A minibinder against a DUF7793 domain-containing protein

The surface that this binder covered was built around a largely hydrophobic helix, with leucine, isoleucine and phenylalanine side chains exposed along its length and polar groups at its margins. It belonged to a DUF7793 domain-containing protein from Alphaproteobacteria. The binder, a helical protein of 81 residues, lay against it with its second and third helices. All structures and outcomes here were computed, and none was tested by experiment.

Target sequence: MKQAVVGDVTLVEEEPGIVTIDYGTAIATAELVQDVVERSQEEWGEERIAVLVKAKSATDLAKIGAVLSKHDLASFTIASAILTPGKLTQLIGNLFMQFQNSPFPQRQFVEVEEARAWLRDQVTNDQSESRVAN

Starting binder sequence: SEEQQRLIARLQREAVRFAAEDIGLLKGMSLDEARAFIYDKYDDFYEVAYEETGGDEEAAKEVARQAMLEYLYNLLKLLDQ

Here is the predicted structure of the unmutated complex.
Amino acid sequence: MKQAVVGDVTLVEEEPGIVTIDYGTAIATAELVQDVVERSQEEWGEERIAVLVKAKSATDLAKIGAVLSKHDLASFTIASAILTPGKLTQLIGNLFMQFQNSPFPQRQFVEVEEARAWLRDQVTNDQSESRVAN
Amino acid sequence: SEEQQRLIARLQREAVRFAAEDIGLLKGMSLDEARAFIYDKYDDFYEVAYEETGGDEEAAKEVARQAMLEYLYNLLKLLDQ
Repeated sequence: MKQAVVGDVTLVEEEPGIVTIDYGTAIATAELVQDVVERSQEEWGEERIAVLVKAKSATDLAKIGAVLSKHDLASFTIASAILTPGKLTQLIGNLFMQFQNSPFPQRQFVEVEEARAWLRDQVTNDQSESRVAN
Repeated sequence: SEEQQRLIARLQREAVRFAAEDIGLLKGMSLDEARAFIYDKYDDFYEVAYEETGGDEEAAKEVARQAMLEYLYNLLKLLDQ
């Protein structure tokens, strides 16, 4: 399976079609997110992947949103699951995503195994759609 | 439209103020209470937008959606501090 490193951030395809992006102890700044997004596009831009994001902390969500919107993530991204440490943050983040018109499903989770199960379902649904294309 | 964009901008400014006022209250609620409180905020934005768009449901939904995005974004910023 493919893997890459951007500073202290690891990008590892731990399951077929599911890439785990682990920021470790790094703060997910807009600049770091941009570097990670660009590397993801370089490595998986010709594929379709679901993404599991592990980050303990982020700063300036507006700038992060701008970075994400200016890259063509929808071309290769099936879905994104984001791990969050707090339940109130999870609630508000999920409501935010419900009001967005995202071109792919995005959800926040506290429990990693729930995130993985959801991502596997998203990958399975996407593969069914791809087989019909031929 | 320009009128719709001005309404969005006005409600977004209110959303910033509401987030600052509400964050302390939300931290003291159960998750079910917080969810209900936030949906009531959407209803409030929608009601204002519905009146100010002359009863245009689609425009009101879009205005309320933009105000809610600003509200929730600012709540997330405050939680990250």

At the start, the binder's second helix ran along target K87, L91, L95 and F99, while its third covered target L88, I92, F96 and F99 and reached across to L61 and A62. Each candidate carried one or more swaps in the binder and was compared with its parent, the best design up to that point.

The first candidate was R65E/L76I/L79M, all in the third helix. Binder R65 had rested on target F99 and hydrogen-bonded to its backbone, L76 had sat among target L61, I92, G93 and F96, and L79 had touched target L88. The predicted verdict was destabilizing for binding, and the starting design remained the parent. E65 still touched F99 but lost the hydrogen bond, as expected of a side chain that cannot donate one to a carbonyl. I76 lost G93, and M79 kept L88. Either loss could have mattered.

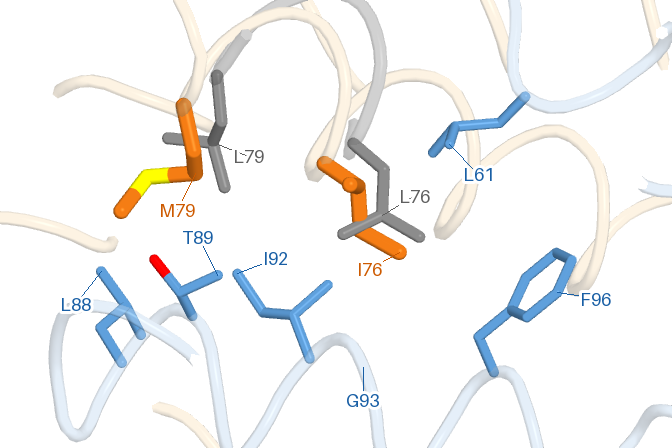
L76I and L79M near target L61, L88, I92 and F96, with old side chains in gray, new ones in orange and target residues in blue. Here and below, any dashes link polar atoms that lie close in one sampled model; the text counts only contacts that most of the models share.

L31R/L79Y replaced a second-helix leucine lying against target K87 and the third-helix leucine on target L88. Carrying these swaps, the modelled complex appeared less stable than the parent, and they were dropped. Y79 touched target L88 and T89, while R31 placed a positive charge near that of K87. Repulsion was a plausible cause, though the bulkier tyrosine may have shared the blame.

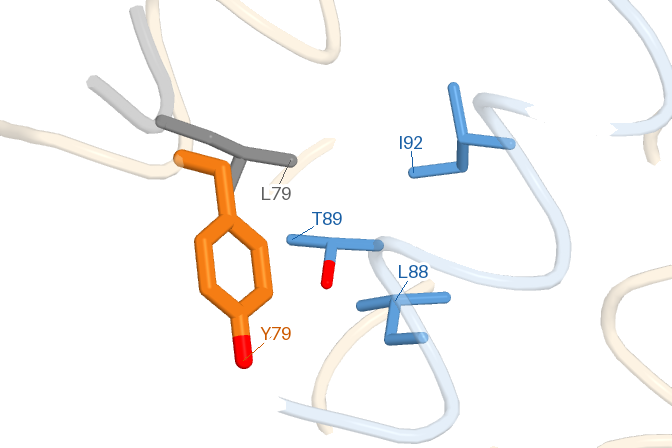
L79Y beside target L88, T89 and I92.

Y73F/L76D changed two third-helix residues that both contacted target L61 and F96. Y73 had also touched target A62 and hydrogen-bonded to its backbone. Where these swaps were made, predicted affinity slipped, so the parent stood. F73, lacking the hydroxyl, kept only its packing against A62. D76 kept only L61, although binder L79 picked up target I92. A short, charged aspartate probably suited this greasy spot poorly, but its effect could not be separated from that of Y73F.

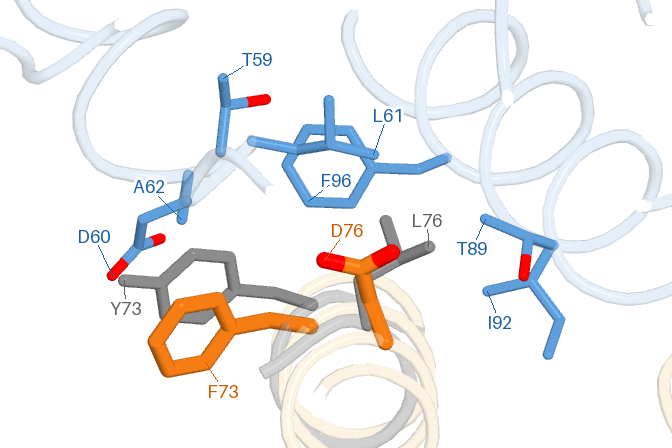
Y73F and L76D with target L61, A62, I92 and F96.

A36E altered a second-helix alanine that had no lasting contact with the target. Per the model, it probably did not alter affinity, and it was not kept. The glutamate found no regular partner either, which likely explained the indifference.

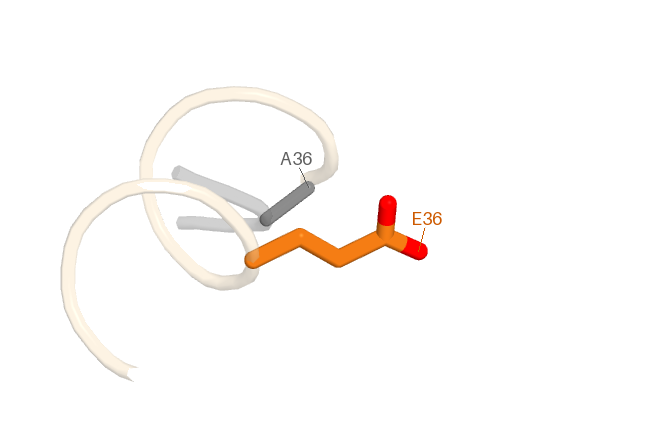
A36E, with no target residue near enough to be drawn.

Y73Q exchanged the tyrosine that lay against target L61, A62 and F96 for a smaller polar residue. The computed verdict was stabilizing for binding, and this candidate became the parent. Q73 retained the L61 contact and the hydrogen bond to the A62 backbone, and farther along the helix binder D80 gained a hydrogen bond to target S57. The aromatic ring was evidently dispensable. Removing its bulk may have let the end of the third helix settle closer to the target loop carrying S57.

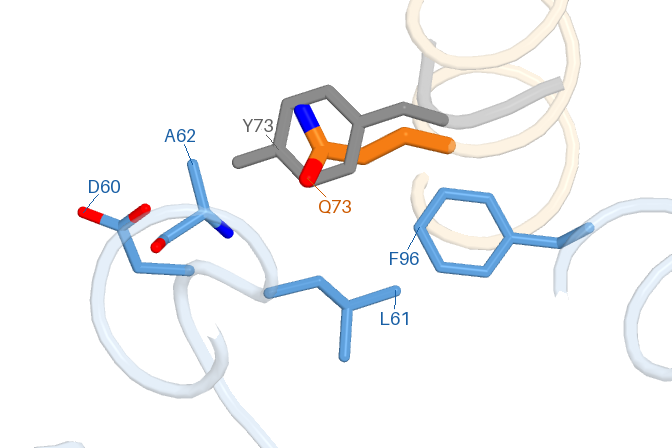
Y73Q next to target D60, L61, A62 and F96.

Q73G/L76Y/D80E changed successive turns of the third helix. In the parent, Q73 had bonded to target A62, L76 had touched target L61, T89, I92 and G93, and D80 had bonded to target S57. With these swaps, the predicted complex appeared more stable than the parent, and all three were carried forward. Y76 kept the leucine's contacts and extended to Q108 on a target strand, packing against it and forming a hydrogen bond. E80 lay along target S57 and A58 and bonded to the A58 backbone, and binder L31 gained target L88. G73 merely grazed target F96, so the bond to A62 was not essential in this setting. The longer reach at 76 and 80 probably outweighed its loss, though this candidate alone could not divide the credit.

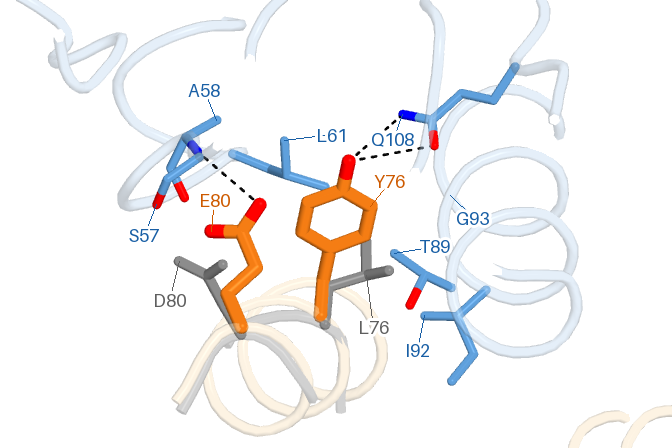
L76Y and D80E among target S57, A58, L61, T89, I92 and Q108.

M68K put a charge in place of a third-helix methionine that leaned on target F99. With this swap the binder's expected affinity fell, and the methionine stayed. K68 still touched F99, but binder R65 and L72 no longer packed against that ring, and binder Y39 lost its hydrogen bond to target Q98. The lysine seemed to unsettle the whole cluster around F99, perhaps because its charge was costly to shield from water and lay only a turn from R65.

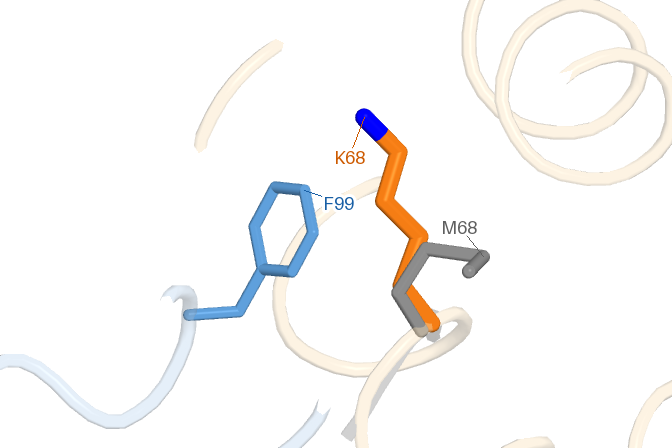
M68K beside target F99.

I23S/I38L paired a swap in the first helix, at a position with no persistent target contact, with one in the second, where I38 had touched target L95. According to the model, the pair probably boosted affinity, and it became part of the parent. S23 remained uninvolved, whereas L38 spanned target L91 and L95. Binder Y76 gained a hydrogen bond to target T84, while binder L31 and L79 lost contact with target L88 and T89, respectively. Leucine branches farther from the backbone than isoleucine and may have fitted better between the target's leucines, but a contribution from I23S could not be excluded.

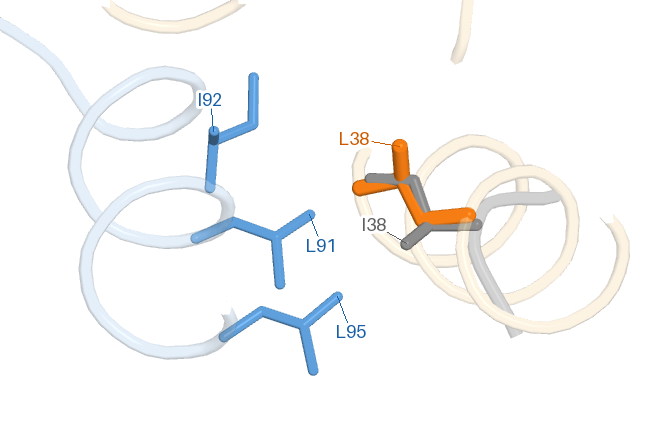
I38L facing target L91, I92 and L95.

L38P/L69F/L79V replaced three binder leucines: L38 on target L91 and L95, L69 on target F96, F99 and Q100, and L79 on target L88. The prediction was strongly destabilizing for binding, and the candidate was discarded. P38 had no stable hold on the target, F69 kept the same partners, and V79 touched target L88 and I92. Binder R35 lost target L91, which binder Y39 picked up, and binder L72 lost I92. Proline was the likeliest culprit, since it lacks the backbone NH that a helix needs, although the other swaps were not cleared.

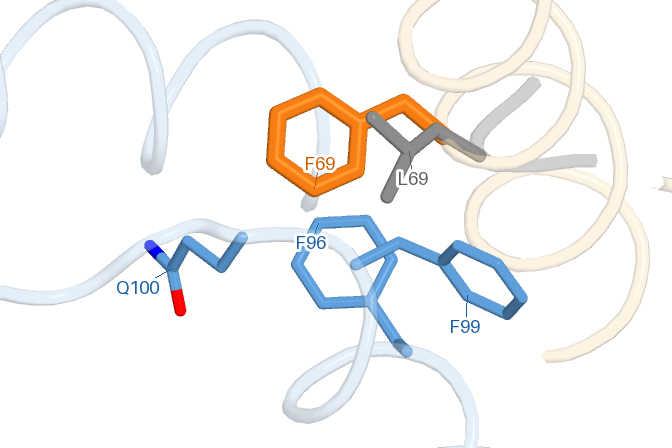
L69F against target F96, F99 and Q100.

L26A/R35M changed a first-helix leucine that only brushed target L88 and a second-helix arginine that rested on target L91. Carrying both, the modelled complex appeared about as stable as the parent, which was retained. A26 still brushed L88 and M35 still covered L91, though binder L38 lost its own contact with L91. Position 35 probably contributed through the nonpolar stem of its side chain, which methionine could also supply.

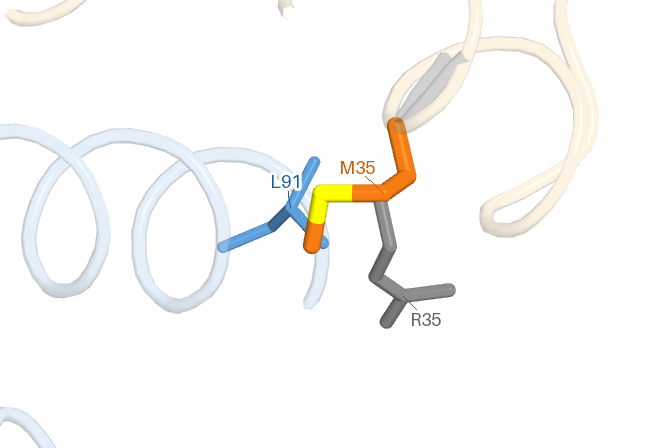
R35M beside target L91.

The next candidate was D32E/Y76L/E80D. D32, in the second helix, had no regular target partner. Y76 had packed among target L61, T89, I92, G93 and Q108 and hydrogen-bonded to T84 and Q108, while E80 had bonded to target S57 and the A58 backbone. Where these swaps were made, computed affinity dropped, and none was adopted. E32 stayed out of contact, L76 kept the hydrophobic site but lost T84 and Q108, and D80 no longer held the loop. The missing hydrogen bonds offered the simplest explanation.

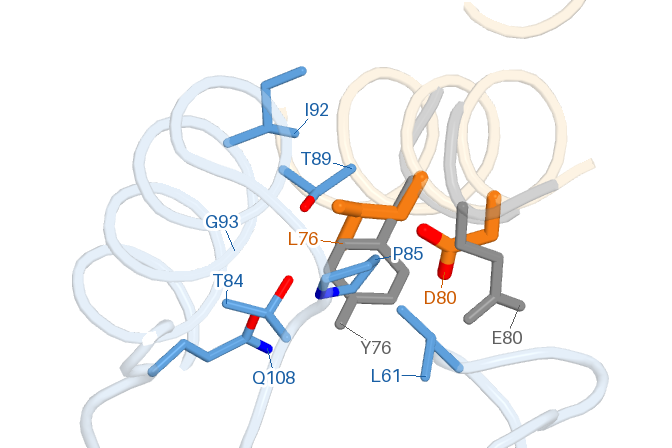
Y76L and E80D near target L61, T84, T89, I92 and Q108.

L69I swapped the third-helix leucine against target F96, F99 and Q100 for its isomer. Per the model, affinity was probably unchanged, and the parent kept its leucine. I69 met the same residues, suggesting that this site had some tolerance for the shape of an aliphatic side chain.

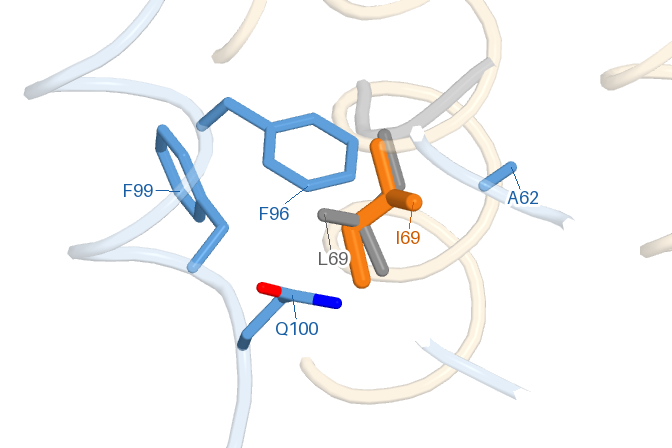
L69I with target A62, F96, F99 and Q100.

Y76L was then made by itself, replacing the tyrosine that linked the hydrophobic site to target T84 and Q108. The swap was predicted to destabilize binding and was not kept. L76 still touched target L61, T89, I92 and G93, but it fell short of Q108 and had no side-chain group for hydrogen bonding. This isolated position 76 and indicated that the tyrosine's extra reach and hydroxyl added something beyond filling the site.

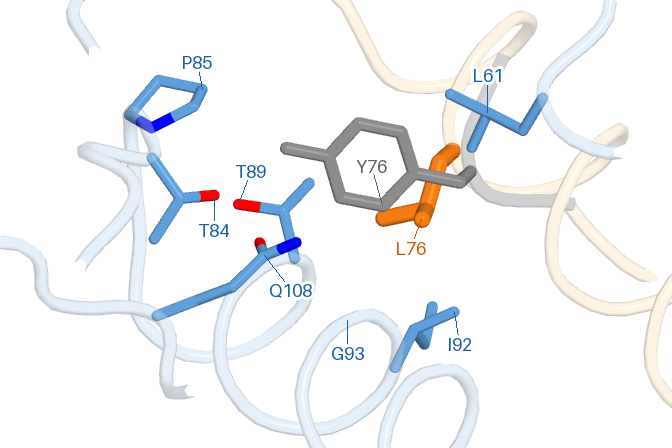
Y76L among target L61, T84, T89, I92, G93 and Q108.

L38D introduced an aspartate where the second helix met target L91 and L95. Carrying it, the computed complex appeared far less stable than the parent, and the swap was rejected. The model could not place this binder on the target with confidence, so no new contacts could be described. Burying a carboxylate against leucines would strip it of water without offering a polar partner, which was the probable reason.

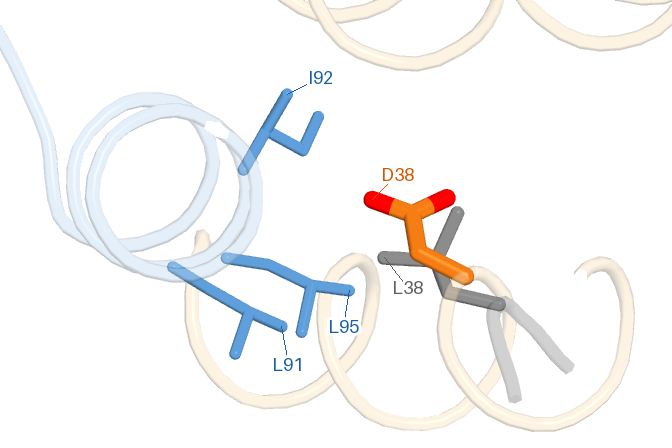
L38D laid onto the parent's pose, near target L91, I92 and L95.

L38M/Y76L/E80D changed the leucine on target L91 and L95, the tyrosine bonded to target T84 and Q108, and the glutamate bonded to target S57 and A58. With these swaps, predicted affinity fell steeply, and the parent stood. M38 touched target L91, I92 and L95, and binder L79 gained target T89. However, L76 lost the tyrosine's hydrogen bonds and D80 only skimmed target K56. The added packing apparently did not make up for those losses.

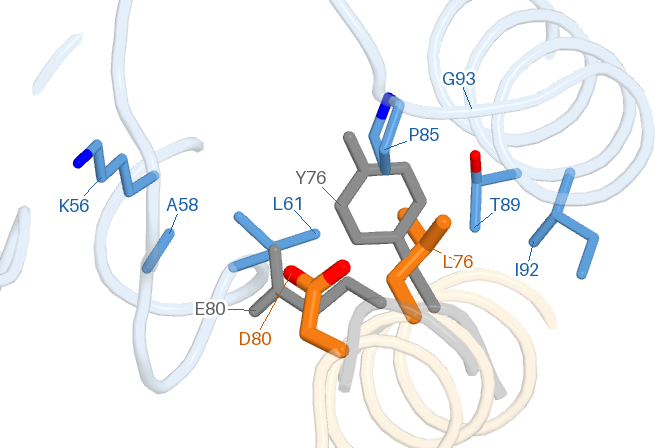
Y76L and E80D with target K56, A58, L61, T89 and I92.

Y76L/E80D replaced the same hydrogen-bonding pair in the third helix while leaving L38 in place. According to the model, this probably lowered affinity, and it was not carried forward. L76 again kept only the hydrophobic site, and D80, a carbon shorter than glutamate, made no consistent contact. The setback was smaller than with L38M included, which implied that methionine at 38 had carried a cost of its own in that combination. Its contacts did not explain why.

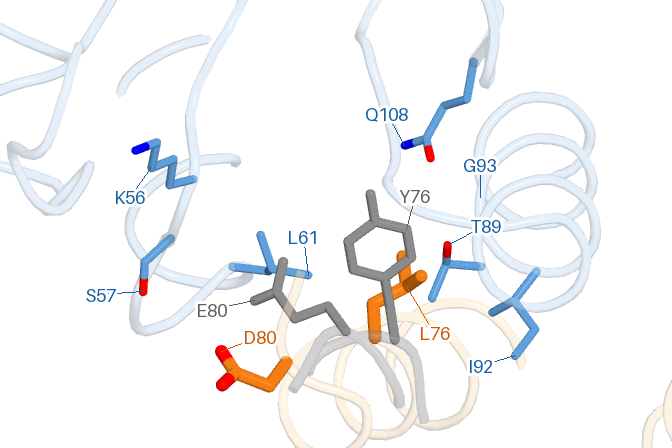
Y76L and E80D near target K56, S57, L61, I92 and Q108.

Y76Q put a flexible amide in place of the ring that lay among target L61, T89, I92 and G93 and reached T84 and Q108. The predicted verdict was destabilizing for binding, and the tyrosine stayed. Q76 hydrogen-bonded to Q108 and the T89 backbone but packed only against L61. Leucine had offered packing without hydrogen bonds, and glutamine offered hydrogen bonds with little packing, so tyrosine probably did better because it supplied both.

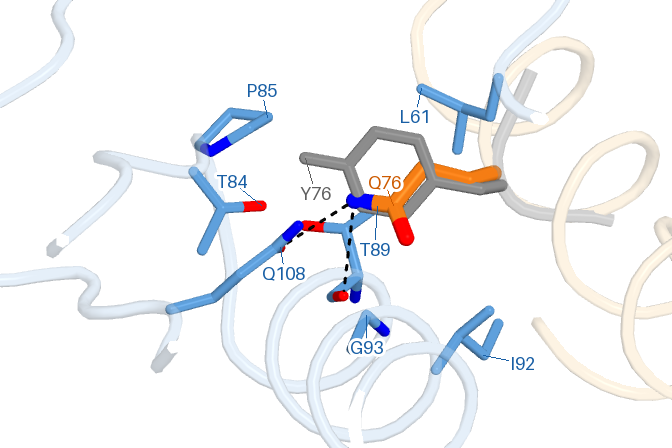
Y76Q among target L61, T84, T89, I92 and Q108.

The best design overall differed from the start by I23S/I38L/Y73G/L76Y/D80E. It was predicted to bind far better than the starting design, and its interface was modelled with confidence.

Final binder sequence: SEEQQRLIARLQREAVRFAAEDSGLLKGMSLDEARAFLYDKYDDFYEVAYEETGGDEEAAKEVARQAMLEYLGNLYKLLEQ

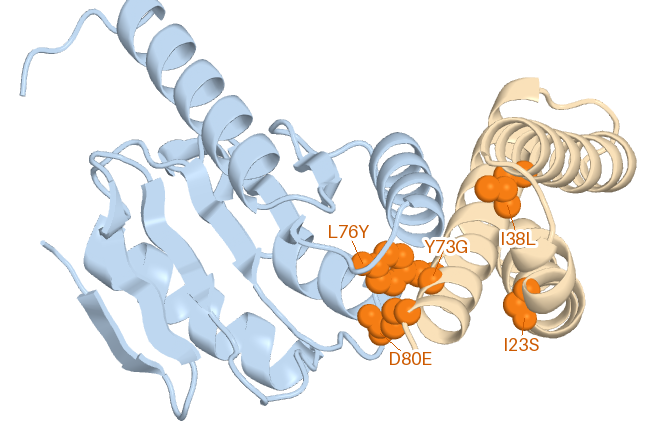
The final complex, with the target in pale blue, the binder in pale orange and the side chains that differ from the start as orange spheres.

Taken together, the predictions favored a binder that covered the target's hydrophobic helix with nonpolar side chains and made hydrogen bonds at the edges. Binder L72 lay at the centre, on target I92, L95, F96 and F99, with binder L75 on target I92 and binder L79 on target L88. Binder Y42, R65, M68 and L69 gathered around target F99, with R65 also bonding to its backbone. Facing target L91 and L95, alongside binder Y39, position 38 fared best as leucine. Binder Y39, Y42, L72 and L75 were never varied, so their roles rested on contacts alone.

At the edge, the predictions most clearly favored tyrosine at binder position 76, where a ring could pack against target L61 and I92 while its hydroxyl reached T84 and Q108. Glutamate at 80 held the loop at target S57 and A58 more consistently than aspartate, though that swap was never isolated. Position 73 did not need a large ring, and there was latitude for isoleucine at 69, glutamate at 36, and alanine at 26 together with methionine at 35. The predictions disfavored charge within the hydrophobic contact, directly at 38 and 68 and, in a combined candidate, at 76. On similarly shared evidence, they also argued against proline at 38, glutamate in place of binder R65, and a positive charge next to target K87.